# Nanobody design against a Flavobacterium RelE/ParE family toxin

Target, a type II toxin-antitoxin system RelE/ParE family toxin from Flavobacterium: MESKIIWSIDALKQLEDIHFFILFESKSISIADKVIDKIFESTAVLKTNPEIYKLDKLKTKNDGTFRTYFVYDFQISYRINTNIIQILRVRHNSRKPKDLK

Starting nanobody, numbered sequentially along the chain: QVQLQESGGGLVQAGGSLRLSCAASGSLFRFLPMGWYRQAPGKQRELVAAIIGARVTDYANSVKGRFTISRDNAANTVYLQMNSLKPEDTAVYYCNVEAFDPDGDGLDYWGQGTQVTVSS

Here is the predicted structure of the unmutated complex.
């Protein structure tokens, strides 16, 4: 019934970078912690509704299991693997890649 | 590598309290999903409490309201405060890190465990 959420080490490293970014910009560890917690909490719906978000258009060979969504300016990418939801990446929505296209 | 060391177990009377600690060392990330599991004799290992992020927690129904998981992000330490202990809480308690590396040997690390014995 409910799927298990498992985080990749790459996604966890990216969360550390995001936390540092928010802390540096806001001067508040409380604000940075809340943003990180919001990102973690956003995955809860995937336990019961894994296909709620759109397919990841950038993933080659996407068999319908790779999906993505946003929390604030952060894009979360995940994979549905039977009863396991794998959080693959959390990336800041960068201006530079968009601008170069 | 991540290494985990549990402490704080022991013998306590029913109704008493214990505080378990799990010190993590090695290659650590601030927001590792960490948790406490327990295994009583003849039973399967079960989740007791987990903490992800800074303060996002999950608890087994049998311990809600009695146990509290917390972490000290500066000390790489996770705690389990166990109050109103019952003989049914008697078990070996294990600390765990639950993450994966799709290209490597996973990060599913366990401590050696600490015995908690609750006498009636």
């Amino acid at each position: 019934m409910e799927s298990k959420i498992i985080w990749s080490i790459d996604a966890l490293k990216q969360l550390e970078d995001i936390h540092f970014f928010i802390l540096f910009e806001s001067k508040s560890i409380s604000i940075a912690d809340k943003v990180i917690d919001k990102i973690f909490e956003s995955t809860a719906v995937l336990k019961t509704n894994p296909e709620i978000y759109k397919l990841d258009k950038l993933k080659t060979k996407n068999d319908g299991t790779f999906r993505t969504y946003f929390v604030y300016d952060f894009q979360i990418s995940y994979r549905i693997n039977t009863n396991i939801i794998q959080i693959l990446r959390v990336r800041h929505n960068s201006r530079k890649p968009k601008d170069l296209k | 590598q991540v290494q985990l060391q549990e402490s704080g177990g022991g013998l306590v009377q029913a109704g008493g309290s214990l505080r378990l600690s799990c010190a993590a060392s090695g290659s650590l990330f601030r927001f590792l999903p960490m948790g406490w599991y327990r295994q009583a004799p003849g039973k399967q290992r079960e989740l007791v409490a987990a903490i992800i992020g800074a303060r996002v927690t999950d608890y087994a129904n049998s311990v809600k309201g009695r146990f509290t998981i917390s972490r000290d992000n500066a000390a790489n330490t996770v705690y389990l405060q166990m109050n109103s202990l019952k003989p049914e809480d008697t078990a070996v308690y294990y600390c765990n890190v639950e993450a994966f590396d799709p290209d490597g040997d996973g990060l599913d690390y366990w401590g050696q465990g600490t015995q908690v014995t609750v006498s009636s």

All structures and binding outcomes here are computed predictions, not measurements.

Mutant 1. The edit is phenylalanine in place of Asp101, a CDR3 residue that grazes the target's Ile9. Predicted affinity is retained from the starting design, which remains the reference. The ring rests against Ile9, but the binder's Leu107 lets go of it, so one contact may simply replace another.

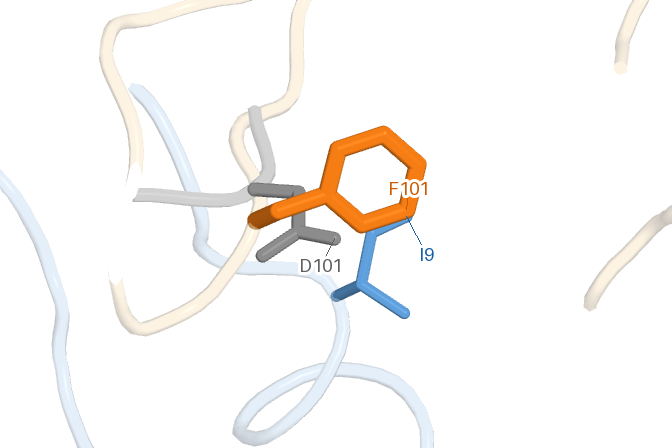
Phenylalanine in place of Asp101 near Ile9, with the old side chain gray, the new one orange and target residues blue. Dashes in these pictures mark polar contacts in a single prediction; the text goes by what most predictions agree on, which may be fewer bonds.

Mutant 2. Isoleucine goes in place of Phe31 in CDR1, which lies against the target's helical residues Glu16, His19, Ile36 and Phe40. The likely effect is that binding gets neither stronger nor weaker, and the reference stands. Ile31 keeps Glu16 and trades the others for Leu12 and Leu15, perhaps an even hydrophobic exchange.

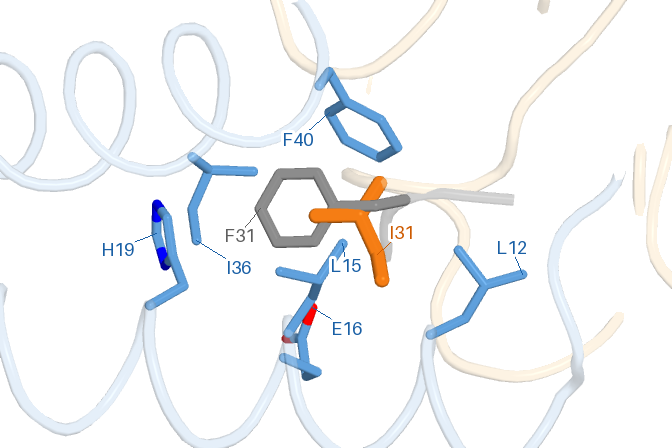
Isoleucine in place of Phe31, with target residues Leu12, Leu15, Glu16, His19, Ile36 and Phe40.

Mutant 3. This mutant has glutamate in place of Asp101, at the fringe of the target's Ile9. Its predicted affinity about equals that of the reference, which is kept. The longer acid also only brushes Ile9, suggesting that little depends on this side chain.

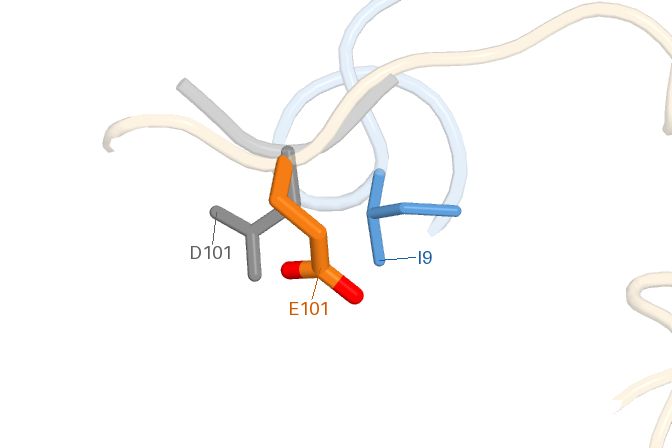
Glutamate in place of Asp101, beside the target's Ile9.

Mutant 4. The edit is proline in place of Leu107, a CDR3 residue touching the target's Ile9. In the prediction it neither helps nor hurts binding, and it is not kept. Pro107 has no lasting hold on the target, and the binder's Phe29 also leaves Ile9, so these contacts appear dispensable.

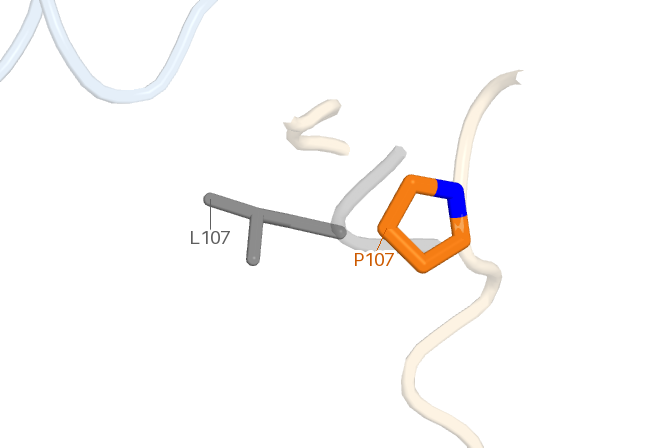
Proline in place of Leu107, with the old binder overlaid on the new pose and no target residue near enough to draw.

Mutant 5. Isoleucine goes in place of Ala99 in CDR3, which lightly touches the target's Ile6, Trp7, Ile9 and Leu12. Predicted affinity improves, and this mutant becomes the reference. Ile99 settles against Ile9, while the binder's Leu107 leaves Ile9 and its Phe31 leaves Glu16. The larger branched side chain probably fills a hydrophobic space that alanine leaves open.

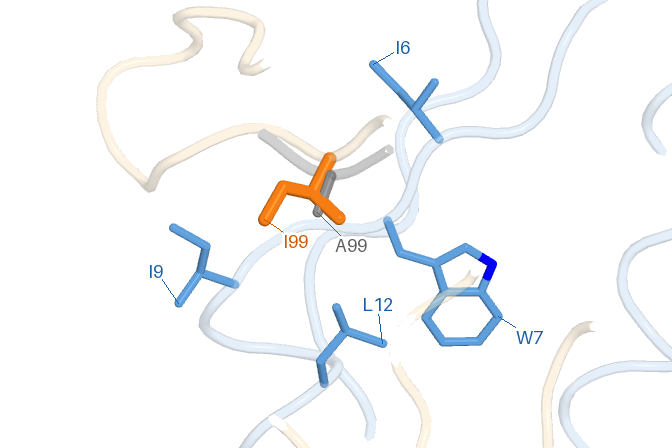
Isoleucine in place of Ala99, with target residues Ile6, Trp7, Ile9 and Leu12.

Mutant 6. There are two edits: leucine in place of Phe29 in CDR1, and leucine in place of Gly53 in CDR2. Phe29 contacts the target's Ile9, Leu12 and Lys13, while Gly53 skims Ile36, Asp37 and Phe40. The likely effect is that binding gets much weaker, so neither is kept. Leu29 loses Ile9, and Leu53 presses against Ile36 and Phe40 as the binder's Phe31 loses Phe40. Crowding at position 53 is plausible, but the two edits cannot be separated.

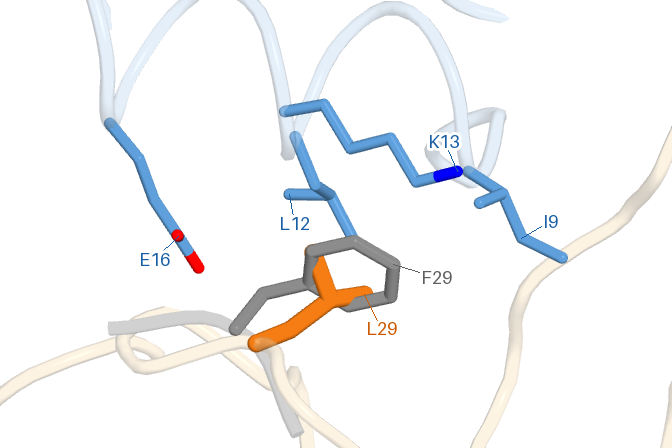
Leucine in place of Phe29, with target residues Ile9, Leu12, Lys13 and Glu16.

Mutant 7. The edit is tyrosine in place of Phe100 in CDR3. The old residue lies against the target's Ile6, Trp7, Ser8, Gln86, Ile87 and Leu88, and its backbone hydrogen-bonds to the backbone of Trp7 and Ile9. The predicted affinity trails that of the reference, and the edit is dropped. Tyr100 preserves the backbone bonds but keeps its packing only with Ser8 and Gln86. The added hydroxyl may be too long or too polar for this largely hydrophobic site.

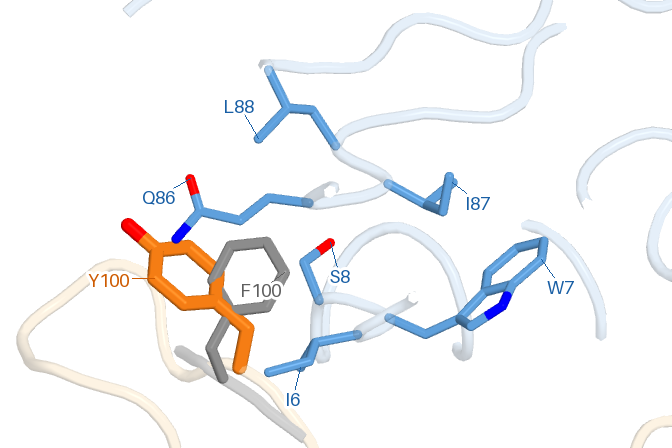
Tyrosine in place of Phe100, with target residues Ile6, Trp7, Ser8, Gln86, Ile87 and Leu88.

Mutant 8. Asparagine goes in place of Phe100, whose ring spans the target's strands around Ile6 and Leu88. The edit badly hurts modelled binding and is discarded. Asn100 holds only Ile6 and the backbone bond to Trp7, losing the bond to Ile9. A small polar amide presumably cannot supply the hydrophobic cover that steadies this backbone pairing.

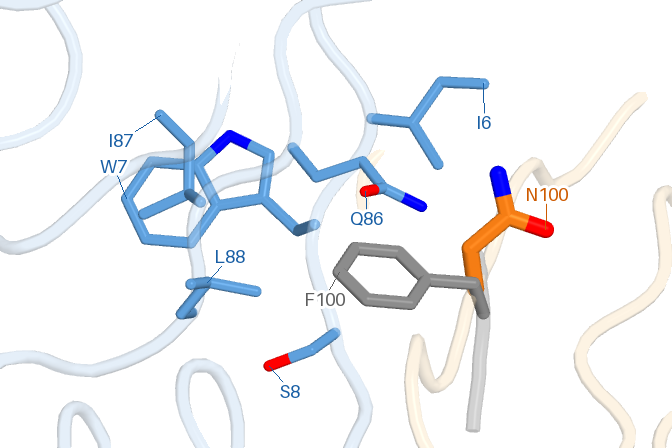
Asparagine in place of Phe100, with target residues Ile6, Trp7, Ser8, Gln86, Ile87 and Leu88.

Mutant 9. The edit is glutamate in place of Pro102, a CDR3 residue in slight contact with the target's Asp10. Predicted affinity improves, making this the reference, with Ile99 and Glu102. The new contact does not explain the gain, since Glu102 puts a negative charge near the negative Asp10. In CDR1, Leu28 now meets the target's Leu12, Lys13 and Glu16, while Phe29 withdraws. Removing the proline may let the loops settle differently.

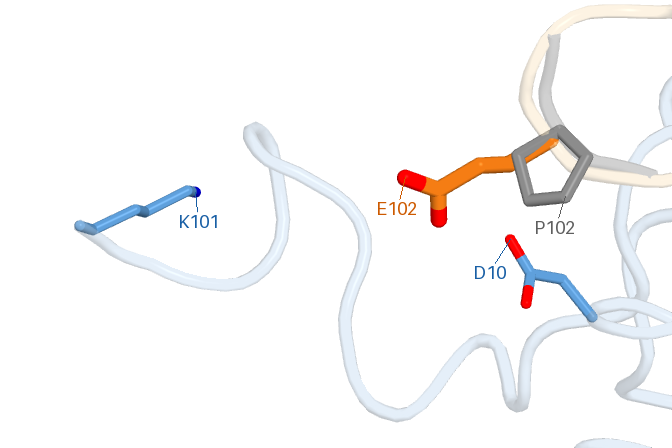
Glutamate in place of Pro102, with target residues Asp10 and Lys101.

Mutant 10. Tyrosine goes in place of Gly104 in CDR3, which just reaches the target's Gln86. Binding is expected to get neither stronger nor weaker, and the reference stands. The ring finds the target's Arg79 and Leu88, but the binder's Leu28 loses Leu12, which may offset the added surface.

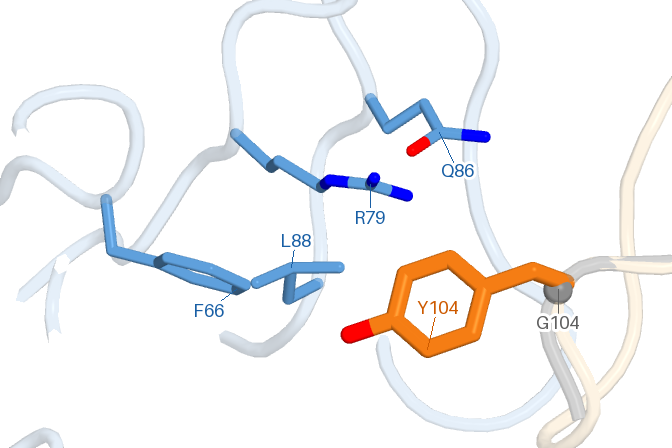
Tyrosine in place of Gly104, with target residues Phe66, Arg79, Gln86 and Leu88.

Mutant 11. This mutant combines arginine in place of Leu28 with tyrosine in place of Phe100. Leu28 lies along the target's Leu12, Lys13 and Glu16, and Phe100 touches Ile6, Trp7, Ser8, Gln86 and Leu88. The predicted affinity falls far short of the reference, and both edits are dropped. Arg28 only grazes Glu16, Tyr100 loses Leu88, and the binder's Arg30 loses its salt bridge to the target's Asp33. Tyrosine alone is unfavorable in mutant 7, so the arginine's share is unclear.

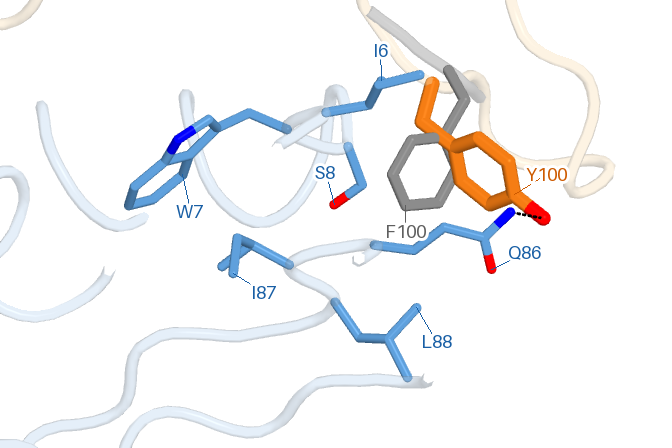
Tyrosine in place of Phe100, with target residues Ile6, Trp7, Ser8, Gln86, Ile87 and Leu88.

Mutant 12. The edit is again isoleucine in place of Phe31, which now contacts the target's Leu15, Glu16, His19 and Ile36. This time it hurts predicted binding, and Phe31 stays. Ile31 gains Leu12 and Phe40 but gives up His19 and Ile36. The same swap is neutral in mutant 2, so the ring's reach may matter more now that CDR1 sits differently.

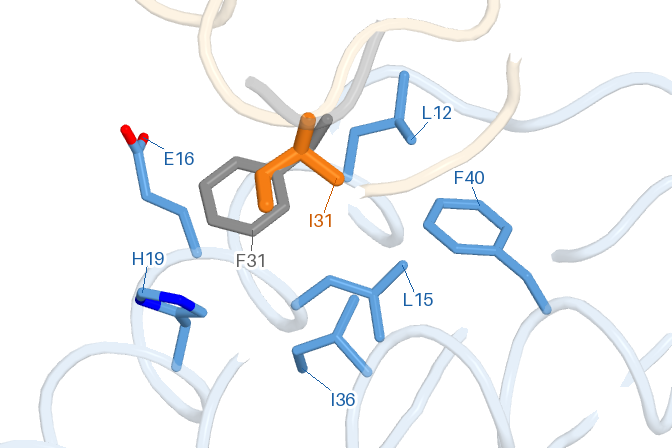
Isoleucine in place of Phe31, with target residues Leu12, Leu15, Glu16, His19, Ile36 and Phe40.

Mutant 13. Glutamate goes in place of Arg30 in CDR1, which touches the target's His19 and forms a salt bridge with Asp33. Predicted affinity is retained, and the reference is unchanged. Glu30 has no salt bridge and only brushes His19. Since reversing the charge costs so little, the bridge probably contributes little.

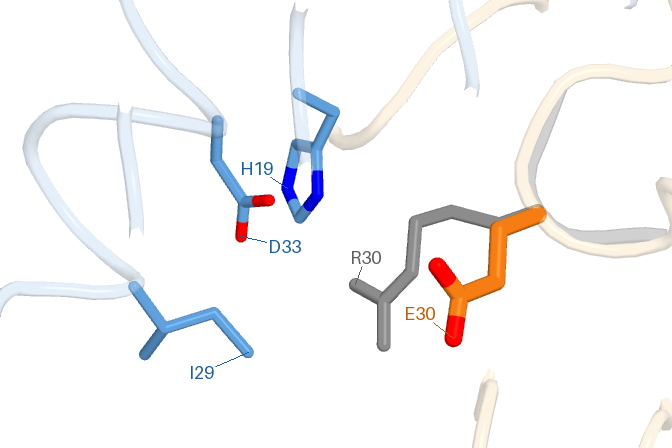
Glutamate in place of Arg30, with target residues His19, Ile29 and Asp33.

Mutant 14. Tyrosine in place of Phe100 is tried alone on the current reference, where the ring touches the target's Ile6, Trp7, Ser8, Gln86 and Leu88. The likely effect is that binding gets much weaker, and the edit is dropped. The backbone bonds survive, but packing with Trp7 and Leu88 goes, as does the salt bridge from the binder's Arg30. The hydroxyl again seems a poor fit, and it could account for the loss in mutant 11 without the arginine.

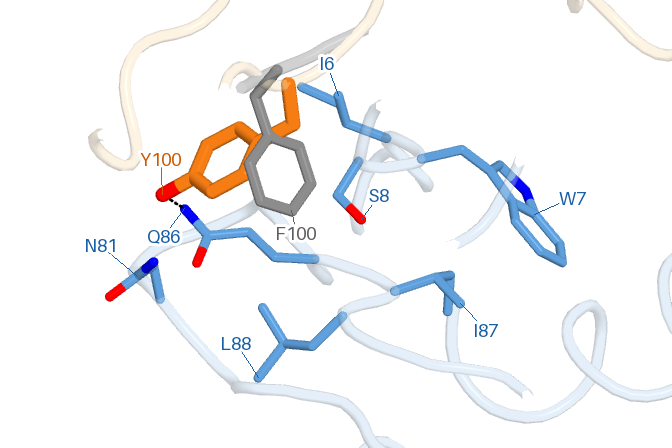
Tyrosine in place of Phe100, with target residues Ile6, Trp7, Ser8, Asn81, Gln86, Ile87 and Leu88.

Mutant 15. The edits are leucine in place of Phe100 and tyrosine in place of Gly104. Phe100 covers the target's Ile6, Trp7, Ser8, Gln86 and Leu88, while Gly104 skims Gln86. The predicted affinity of the pair exceeds that of the reference, and both are carried forward. Leu100 keeps the backbone bonds and all the packing except Leu88, which Tyr104 takes up along with Ser8. The binder's Leu28 and Glu102 gain the target's Ile9, and Glu102 no longer sits close to Asp10. Tyr104 alone is neutral in mutant 10 and Leu100 is untested alone, so the gain may come from the leucine or from the two sharing this surface.

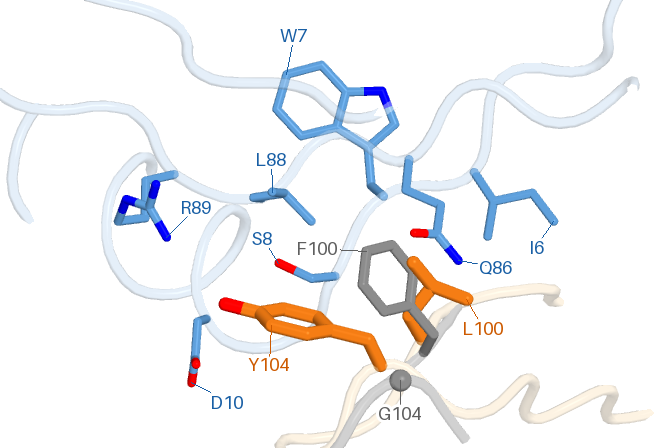
Leucine in place of Phe100 and tyrosine in place of Gly104, with target residues Ile6, Trp7, Ser8, Asp10, Gln86, Leu88 and Arg89.

Mutant 16. Serine goes in place of Ala54 in CDR2, and asparagine in place of Asp105 in CDR3. Ala54 touches the target's Asp33 and hydrogen-bonds through its backbone to Asp37, while Asp105 has no consistent contact. Together the edits neither help nor hurt modelled binding, and they are not kept. Ser54 adds a hydrogen bond to Asp37, but the binder's Arg55 loses its backbone bond there, possibly an even trade. Asn105 stays clear of the target.

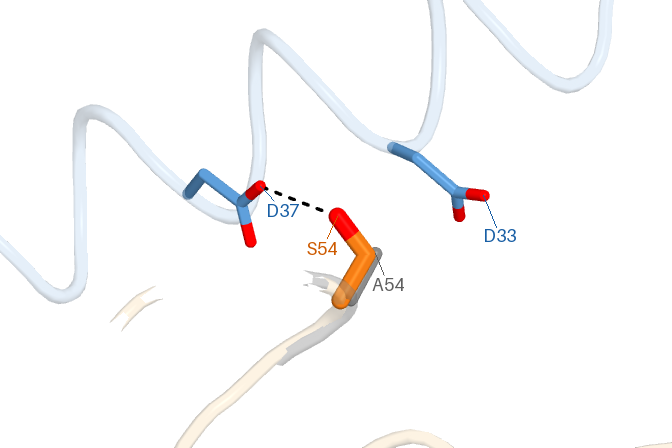
Serine in place of Ala54, with target residues Asp33 and Asp37.

Mutant 17. The edit is glutamine in place of Phe31, which lies against the target's Leu15, Glu16, His19 and Ile36. Predicted affinity is diminished, and the reference stands. Gln31 hydrogen-bonds to Asp33 but abandons the ring's packing, and the binder's Leu28 loses Leu12, Lys13 and Glu16. The polar bond apparently cannot repay the lost hydrophobic contact.

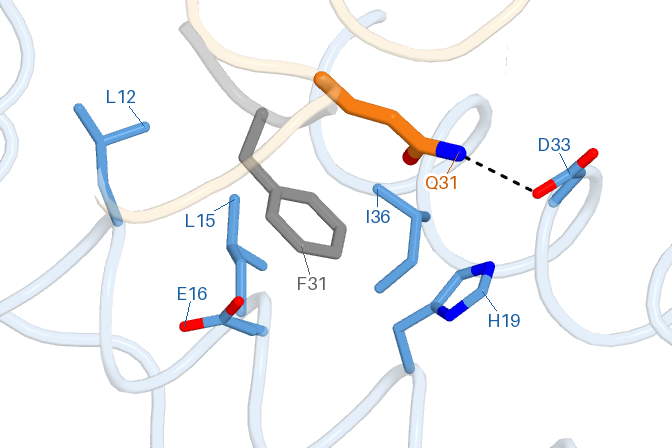
Glutamine in place of Phe31, with target residues Leu12, Leu15, Glu16, His19, Asp33 and Ile36.

The best design overall is mutant 15, carrying Ile99, Leu100, Glu102 and Tyr104. Its interface is modelled with confidence, and its predicted binding is far stronger than that of the starting nanobody.

Final sequence: QVQLQESGGGLVQAGGSLRLSCAASGSLFRFLPMGWYRQAPGKQRELVAAIIGARVTDYANSVKGRFTISRDNAANTVYLQMNSLKPEDTAVYYCNVEILDEDYDGLDYWGQGTQVTVSS

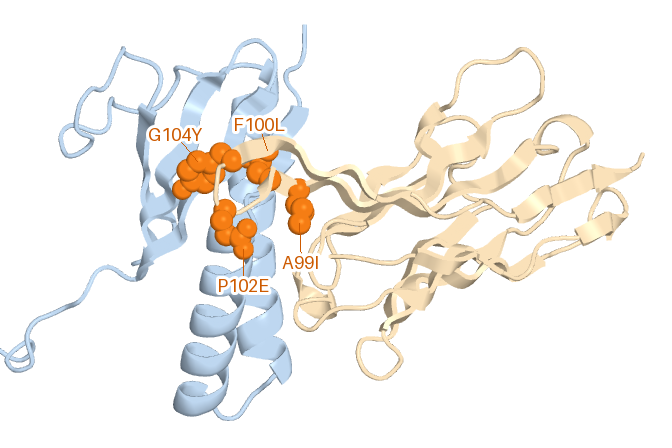
The whole final complex, with the target pale blue, the binder pale orange and the side chains that differ from the start as orange spheres.

The predictions favor a binder whose CDR3 pairs its backbone with the target's Trp7 and Ile9 at position 100 and covers the neighboring strands with nonpolar side chains. That position suits phenylalanine, or leucine with Tyr104 alongside to cover the target's Leu88. Isoleucine is preferred to alanine at 99, and glutamate to proline at 102, though the reason for the latter is uncertain.

On the target's helices, the favored arrangement has the binder's Leu28 along Ile9, Leu12, Lys13 and Glu16, and its Phe31 against Leu15, Glu16, His19 and Ile36. The binder's Ile52 meets the target's Trp7 and Phe40, the backbone of positions 54 and 55 bonds to Asp37, and Glu98 forms a salt bridge with Lys4, although no mutant tests these contacts in isolation. Binder positions 30, 101 and 107 tolerate the changes tried.

The predictions argue against tyrosine or asparagine at 100, glutamine at 31, isoleucine at 31 once Ile99 and Glu102 are present, and leucines at 29 and 53 together. In these models, well-fitted hydrophobic packing counts for more than an added side-chain hydrogen bond.